A binder for this site has to satisfy three kinds of surface at once. One is the exposed edge of a strand, whose backbone can pair with a partner. Another is a shallow greasy patch of leucine, methionine, cysteine and phenylalanine. The third is a charged rim, mostly acidic on one side and with an arginine on the other. Grease alone would leave the rim unanswered, and charge alone would leave the patch exposed.

The target is a histidine phosphatase family protein from a Caldilineaceae bacterium. The binder is a 73-residue miniprotein. Nothing here was tested at the bench: the structures and every effect on binding are a model's predictions.

Target sequence: MTAPKEPLRMEINRIKRLTVVRHGRATEAGNAEDDQARTLVKKGAKDLRRLTRVLQRLDPPVDLLVTSPAVRAVQSAEVLADCIGYEGRLLVEDEIYGATPATLLHVVSNLPESAEHVMLVGHNPGMEGLISGLCAGSSLRLNMHLSTGGLAHMELEIYWWQQVRWGCGELQMFVNPKRMPKG
Starting binder sequence: SKRREELEEAIEKLEELREKVEKGEVKSRDYVPDISGPFPLIAGIVSDDEEEFKQIALLMIDNKIRRLRRLLS

Backbone model:
Amino acid sequence: MTAPKEPLRMEINRIKRLTVVRHGRATEAGNAEDDQARTLVKKGAKDLRRLTRVLQRLDPPVDLLVTSPAVRAVQSAEVLADCIGYEGRLLVEDEIYGATPATLLHVVSNLPESAEHVMLVGHNPGMEGLISGLCAGSSLRLNMHLSTGGLAHMELEIYWWQQVRWGCGELQMFVNPKRMPKG
Amino acid sequence: SKRREELEEAIEKLEELREKVEKGEVKSRDYVPDISGPFPLIAGIVSDDEEEFKQIALLMIDNKIRRLRRLLS
Repeated sequence: MTAPKEPLRMEINRIKRLTVVRHGRATEAGNAEDDQARTLVKKGAKDLRRLTRVLQRLDPPVDLLVTSPAVRAVQSAEVLADCIGYEGRLLVEDEIYGATPATLLHVVSNLPESAEHVMLVGHNPGMEGLISGLCAGSSLRLNMHLSTGGLAHMELEIYWWQQVRWGCGELQMFVNPKRMPKG
Repeated sequence: SKRREELEEAIEKLEELREKVEKGEVKSRDYVPDISGPFPLIAGIVSDDEEEFKQIALLMIDNKIRRLRRLLS
């Protein structure tokens, strides 16, 4: 973990952006040992593709895609990458799987500082708690449901990812893709 | 100043919107938000639960008001 040494001028001109996505609908788990192997189902991929118009309009566009190692999350990230024309490598971050909101905050604090808009693909309840913590000051503050394939987009009032803290976020979008217009 | 007056007007309009949302007079939209410019403040919420919509809309409005008030201080 590294922080920039003399960043004040660049920090003033930068706002970080975070888009969190809950993986799409996946197969049922047979047992706990099979959970990471659960795959994205056809309906789940379809729901994620409904996000295309929203994602393509984000400015700046996503420049780093980070995902849980769970197969359903990696597959969701692949669908999303295709939707937005993302040609970079998927960054698989083991700590996202089964993460608490506090662990997710730590993951965000360690994101590469060159990234300006990161998409993070993961799981509930951690993702809901992360959104609530960043945007409302406490991981337990908001009583909201991030559906499978659901998306939240936020601006973070920080210059460096290492500065991330509860309450630094301003929620810009909260989208259930299953409720988006088909046409 | 002109800048201060613009910020105060924006806050006043947000407070009016907040009142309407609190009263249930604003509903979730099914439209894809227009992202080519600034998002309409609450047009970025796509939800089928009215209480969820209201809670998130109030959060977005309150956050925006807070940010604008910091610019006035």

In the starting model, a binder loop supplies G44 and V46, whose backbones pair with the target's F174. Nearby, the binder's D48 lies against the target's R179. The binder's second helix then crosses the greasy patch: E52 and I56 meet M144 and F174, while L59 sits on C135, A136 and L142. Further along, R67 and R70 form salt bridges with the target's E155, E157 and E170. This design is the first incumbent, and each candidate alters the incumbent of its moment.

The first candidate is G44I/E52M, and its predicted affinity falls. I44 keeps the loop's backbone pairing with the target's F174, extends it to Q172 and touches M173. On the helix, E52 used its side chain to hydrogen-bond the backbone of H145. M52 still covers M144 and F174 but cannot make that bond, a plausible cost, though the two changes can't be separated. The incumbent stays.

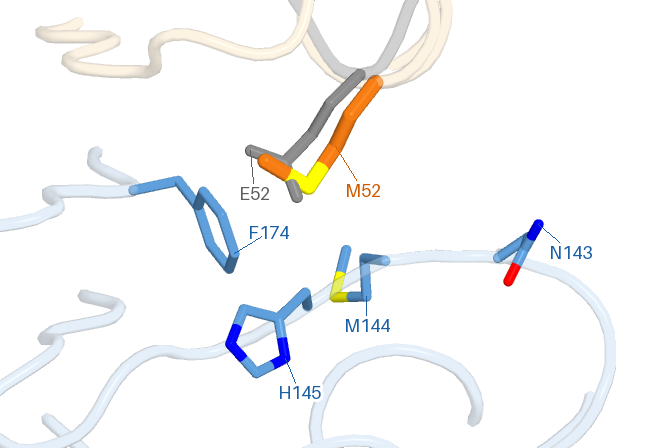
E52M on the binder, with the old side chain in gray, the new one in orange and the target's N143, M144, H145 and F174 in blue. These views use one predicted model apiece and draw its polar contacts as dashes; only those that persist from model to model count as bonds in the text.

Next comes I45M/S47W, two changes in the pairing loop. The calculation disfavors it strongly. Residue 45 stays at the margin of F174 either way. S47 was only near R179, whereas W47 lies against F174. The binder shifts, and G44 and V46 lose their backbone bonds to F174. The bulk of tryptophan may be what disturbs the pairing. The incumbent is kept.

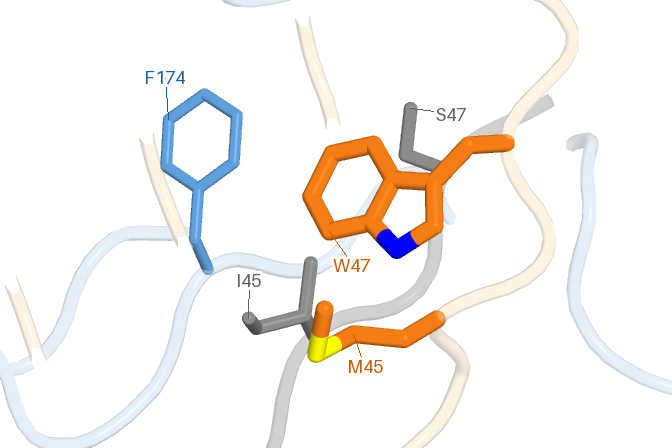
S47W and I45M on the binder, beside the target's F174.

F39R/N63L pairs a loop residue that has no steady contact with a helix residue at the edge of C135, G169, E170 and L171. By the score it is level with the incumbent, which remains in place. R39 still reaches nothing. L63 gains contact with E170, a charged partner that offers leucine little. Neighboring K64 picks up a salt bridge to E170, while E52 loses M144.

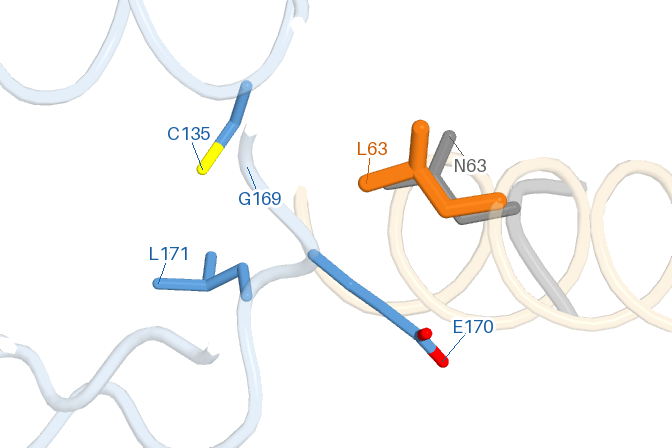
N63L on the binder, near the target's C135, G169, E170 and L171.

The candidate I35K/I45F changes two loop isoleucines. Predicted binding is weaker. I35 rested on the target's R57 and L58, and K35 has no steady contact, perhaps because lysine and R57 carry the same charge. F45 does gain F174, but on the helix L59 loses C135 and M60 loses M173. The design goes no further.

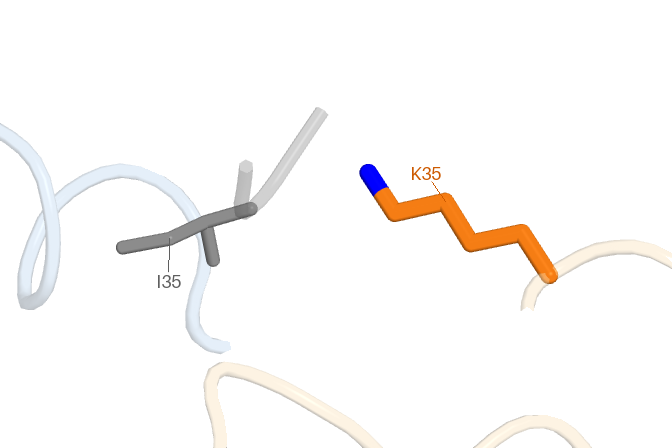
I35K on the binder, with the old binder laid onto the new pose and no target residue close enough to be drawn.

With F39L/S47Y, a leucine replaces the phenylalanine that touches nothing, and a tyrosine enters the pairing loop. Predicted affinity drops a long way. L39 is as idle as F39 was. Y47 lies against F174 and the pose moves. E52 then loses M144, F174 and its bond to the backbone of H145, more than K64's new salt bridge to E170 seems to repay. A large aromatic ring may simply crowd this spot. The incumbent holds.

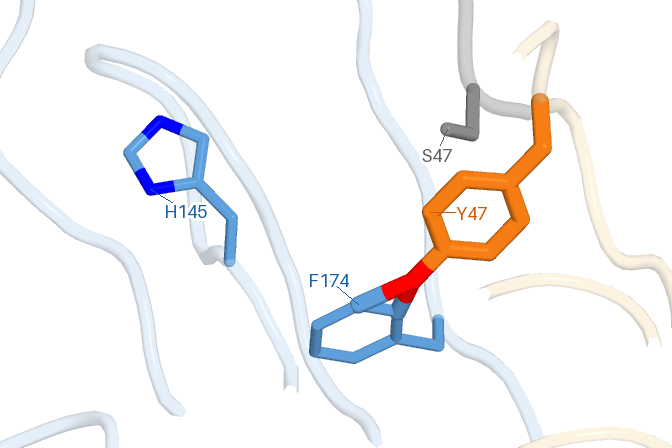
S47Y on the binder, beside the target's H145 and F174.

Y31M/D48S works at the loop's two ends. The score hardly separates it from the incumbent, which stays. Y31 was only close to P181, and M31 has no steady contact. D48 leaned on R179, while S48 hydrogen-bonds N176 instead, so one polar contact may stand in for another. K64 also gains a salt bridge to E170, and E52 gives up F174.

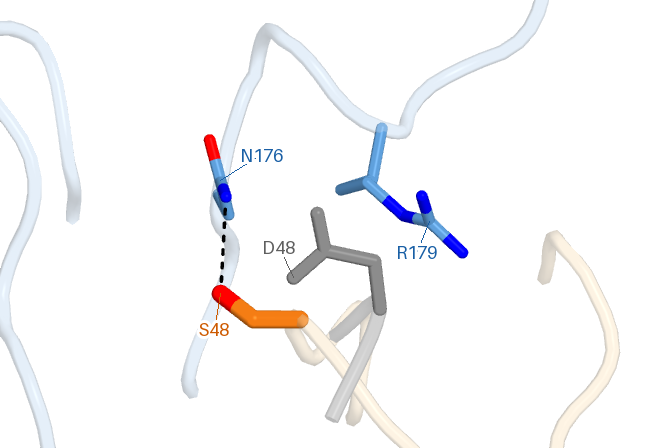
D48S on the binder, near the target's N176 and R179.

L59A/K64E alters two helix residues, one over the greasy patch and one beside the target's E170. This candidate is far inferior by the score, and the model no longer places the binder with confidence, so its new contacts can't be read. Alanine is too small to fill leucine's place on C135, A136 and L142, and glutamate brings a negative charge toward E170. Either could do the damage. The incumbent is unchanged.

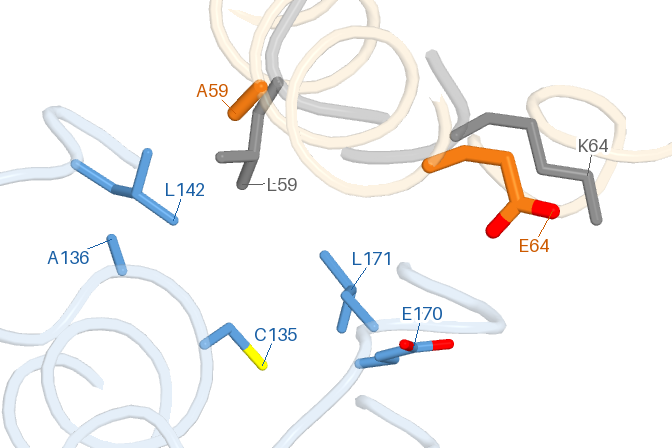
L59A and K64E on the binder, with the target's C135, A136, L142, E170 and L171.

In E52A/L59Y, both changes fall on the helix face over the patch. Predicted binding is much weaker. A52 reaches nothing, so the contacts with M144 and F174 and the bond to H145 all go. Y59 bonds the backbone of C135 and touches L142 and L171, but leaves A136. The pose shifts, bringing the binder's R29 near R179, where like charges repel. Which change matters more is open, and the incumbent carries on.

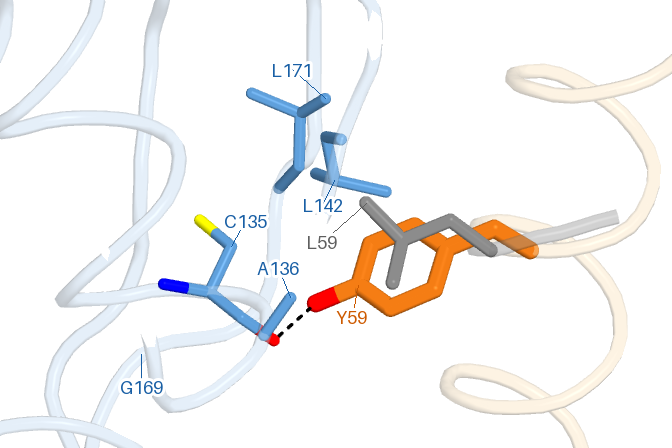
L59Y on the binder, with the target's C135, A136, L142, G169 and L171.

Y31D/K64R swaps a loop tyrosine for aspartate and a helix lysine for arginine. It is favored by the calculation and becomes the new incumbent. D31 makes no steady contact. K64 was only near E170, whereas R64 lies along it, forms a salt bridge with it and hydrogen-bonds Q172. The pose shifts, and R67 adds a salt bridge to E157. Stronger pairing of positive with negative charge is the likely reason, though Y31D came along too.

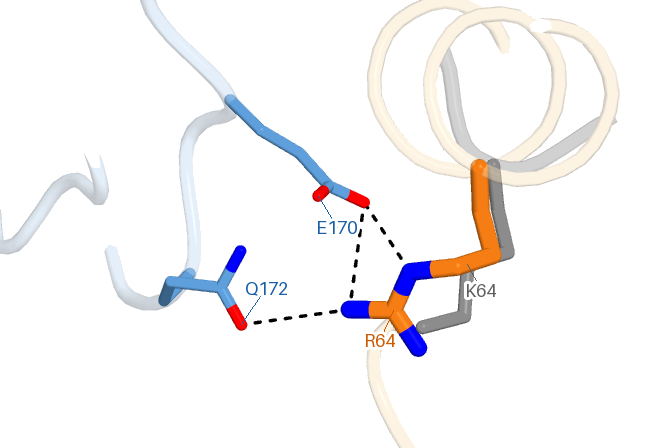
K64R on the binder, beside the target's E170 and Q172.

E52M/L59V is built on that new incumbent, and it is inferior by the score. M52 keeps M144 and H145 but loses F174 and the hydrogen bond to H145's backbone. V59 retains only L142, as expected of a shorter side chain. New polar contacts from N63 to L171's backbone and from R66 to G169's do not make up the difference. Neither change can be blamed alone, and neither is kept.

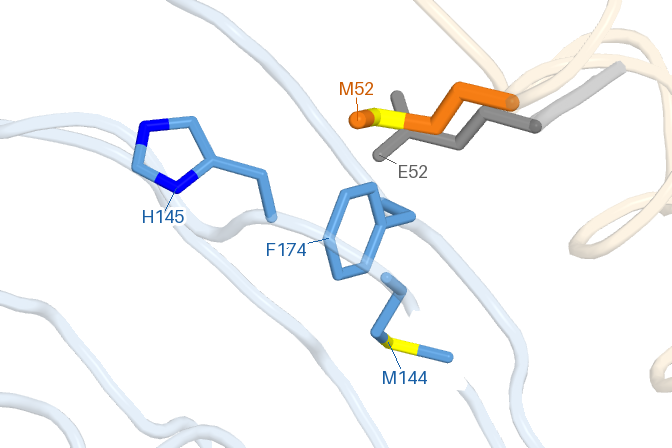
E52M on the binder, with the target's M144, H145 and F174.

D48E/I56M lengthens an acidic loop residue and changes a greasy helix residue. Predicted affinity stays about where it was. D48 had a salt bridge with R179, while E48 hydrogen-bonds N176. M56 keeps F174 and adds M144. One greasy side chain replacing another may account for little change at position 56. The incumbent remains.

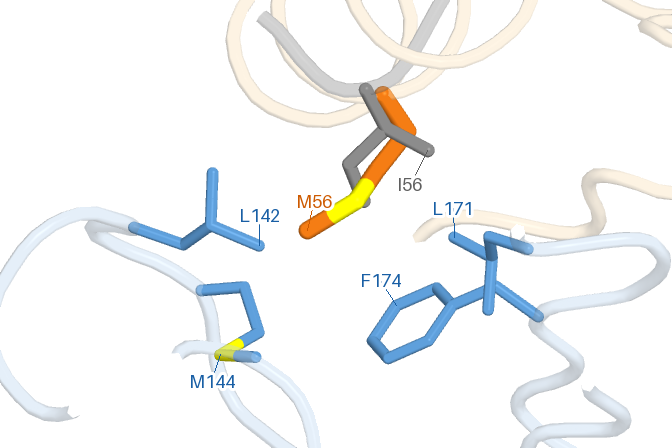
I56M on the binder, with the target's L142, M144, L171 and F174.

V46W/I56L puts a tryptophan in the pairing loop and a leucine on the helix. Predicted binding is stronger, and this candidate takes over as incumbent. Yet the contacts hardly explain it. W46 keeps V46's backbone bonds to F174 and N176 and touches the same V175, R179 and M180. L56 still meets F174, and M60 even loses M173. Tryptophan's larger surface may help, but that is a guess, and the leucine could contribute.

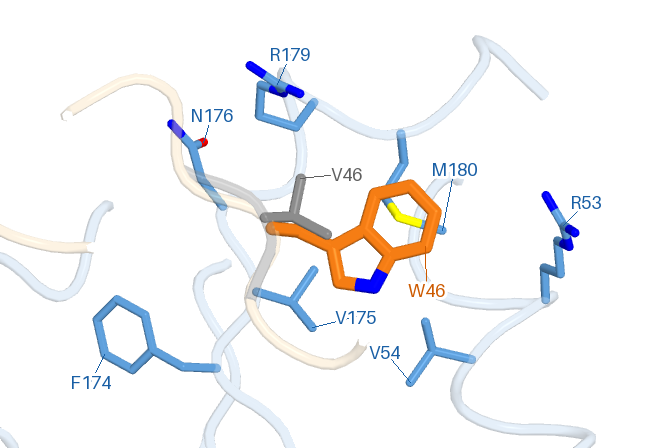
V46W on the binder, with the target's R53, V54, F174, V175, N176, R179 and M180.

S47A/Q55M removes a polar group from the loop and another from the helix. The result is a near tie by the score, and the incumbent stays. A47 sits close to R179, just as S47 did. M55 gives up Q55's bond to the backbone of N143, keeps L142 and N143, and adds M144, so greasy contact may offset the lost bond. Elsewhere W46 gains V54 and M173, D48 trades R179 for N176, and E52 loses F174.

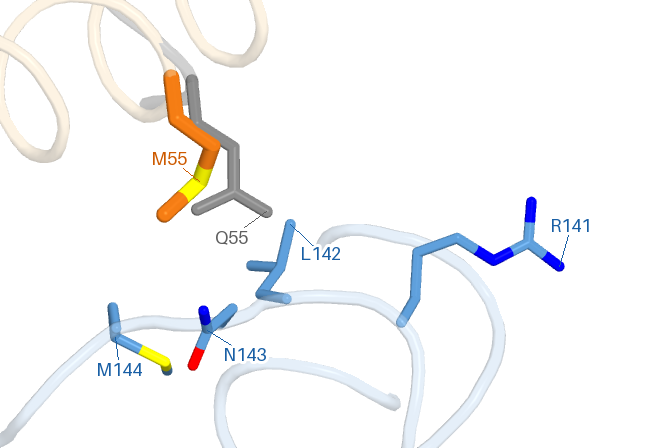
Q55M on the binder, with the target's R141, L142, N143 and M144.

D48S/R70Q takes a charge from each end of the interface. Predicted affinity is essentially unchanged, so the incumbent stands. S48 hydrogen-bonds N176, and its backbone bonds R179. Q70 stays near E157 without the salt bridge that R70 made, but R66 now forms one with E157, which may cover the loss.

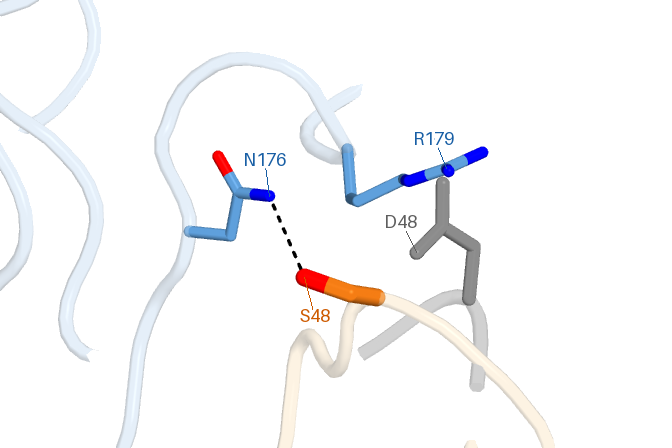
D48S on the binder, near the target's N176 and R179.

G44I/Q55M combines an isoleucine in the pairing loop with a methionine on the helix. The calculation disfavors it. I44 pairs with Q172 as well as F174 and touches M173, and M55 again reaches M144. However, D48 leaves R179, E52 leaves F174 and R64 loses Q172. Q55M came through a near tie beside S47A, so suspicion falls on G44I, perhaps because a bulky side chain fits poorly where glycine had none. The incumbent is retained.

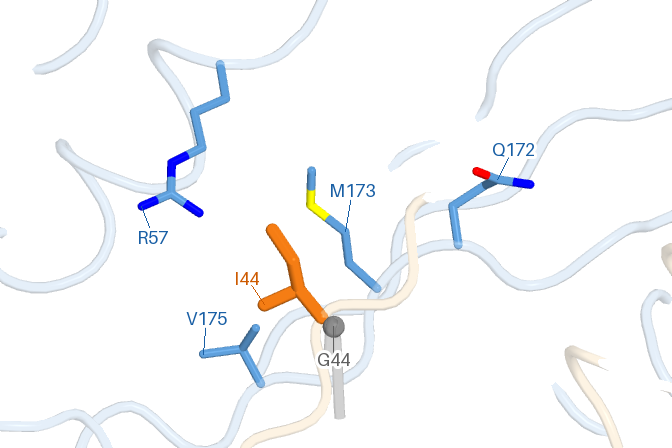
G44I on the binder, with the target's R57, Q172, M173 and V175.

W46S/L56I shrinks the tryptophan and swaps leucine for isoleucine. Predicted binding is far weaker. S46 keeps the backbone bonds to F174 and N176, and its side chain adds another to N176's backbone, but contact with R179 and M180 is gone. I56 touches M144 and F174. An earlier incumbent carried isoleucine there, so the small, polar serine is the likelier fault. The tryptophan and leucine stay.

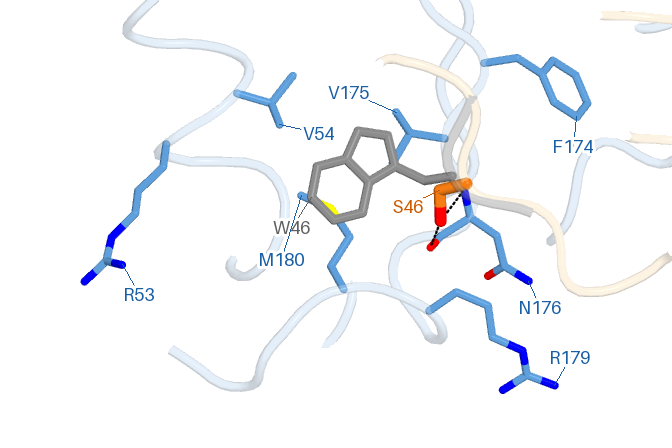
W46S on the binder, with the target's R53, V54, F174, V175, N176, R179 and M180.

G44I/E52M, the opening pair, is now placed on the current incumbent. It is inferior by the score. I44 holds the pairing with F174 and touches M173, and M52 covers M144, H145 and F174. What goes missing is polar: E52's bond to H145's backbone, R64's to Q172 and D48's contact with R179. Methionine cannot replace glutamate's hydrogen bond, which may be part of the cost. The incumbent stays put.

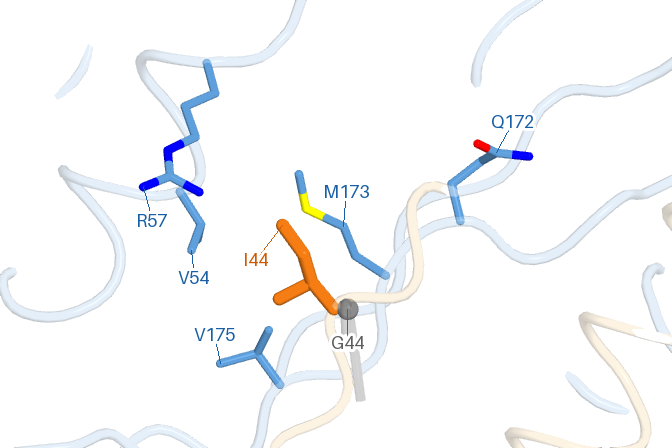
G44I on the binder, with the target's V54, R57, Q172, M173 and V175.

D31E/G44I joins a change at a loop residue without steady contact to isoleucine in the pairing loop. Predicted affinity falls. E31 still reaches nothing. I44 touches V54, R57 and M173 and pairs with Q172 and F174, yet the pose shifts, and contacts from D48 to R179, E52 to F174 and R64 to Q172 are lost. The added bulk at 44 is the likelier cause, though E31 isn't cleared. The incumbent is not replaced.

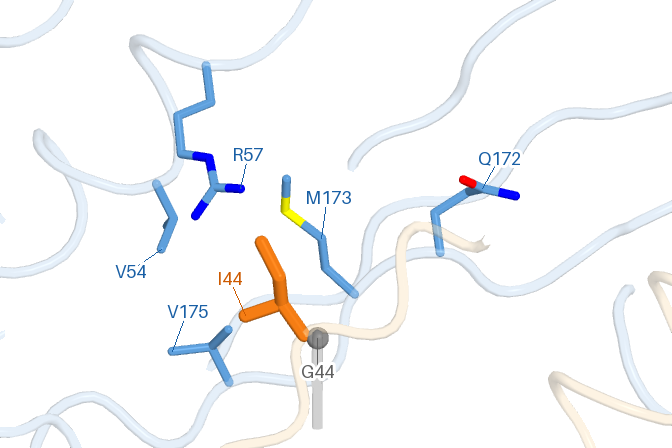
G44I on the binder, with the target's V54, R57, Q172, M173 and V175.

The best design overall is therefore the incumbent set by V46W/I56L. It differs from the start by Y31D, V46W, I56L and K64R, and its predicted binding is stronger than the start's.

Final binder sequence: SKRREELEEAIEKLEELREKVEKGEVKSRDDVPDISGPFPLIAGIWSDDEEEFKQLALLMIDNRIRRLRRLLS

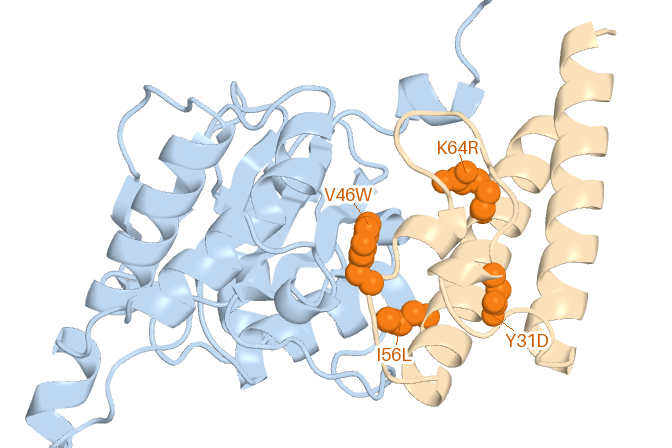
The whole final complex, with the target in pale blue, the binder in pale orange and the side chains that differ from the start as orange spheres.

What does this target want? The predictions favor a slim loop along the strand edge at F174. Keep glycine at 44: isoleucine gained contacts in four candidates, and all four scored worse, though always with a second change. Keep 47 small, since tryptophan and tyrosine came with shifted poses and large losses, while alanine was tolerated. At 46, a large aromatic looks better than serine.

On the helix, position 59 wants leucine over C135, A136 and L142; alanine, valine and tyrosine all appeared in weaker candidates. Glutamate at 52 pairs grease-facing contact with a bond to H145's backbone, and no candidate that replaced it held its ground. Position 56 needs a greasy residue, but which one seems to matter less.

Toward the acidic rim at E155, E157 and E170, use positive charge, with arginine at 64 the most promising choice and glutamate best avoided. Positions 48 and 55 tolerated the swaps tried there, apart from Q55M beside G44I. These lessons mostly come from paired changes, so single changes would be the natural next check.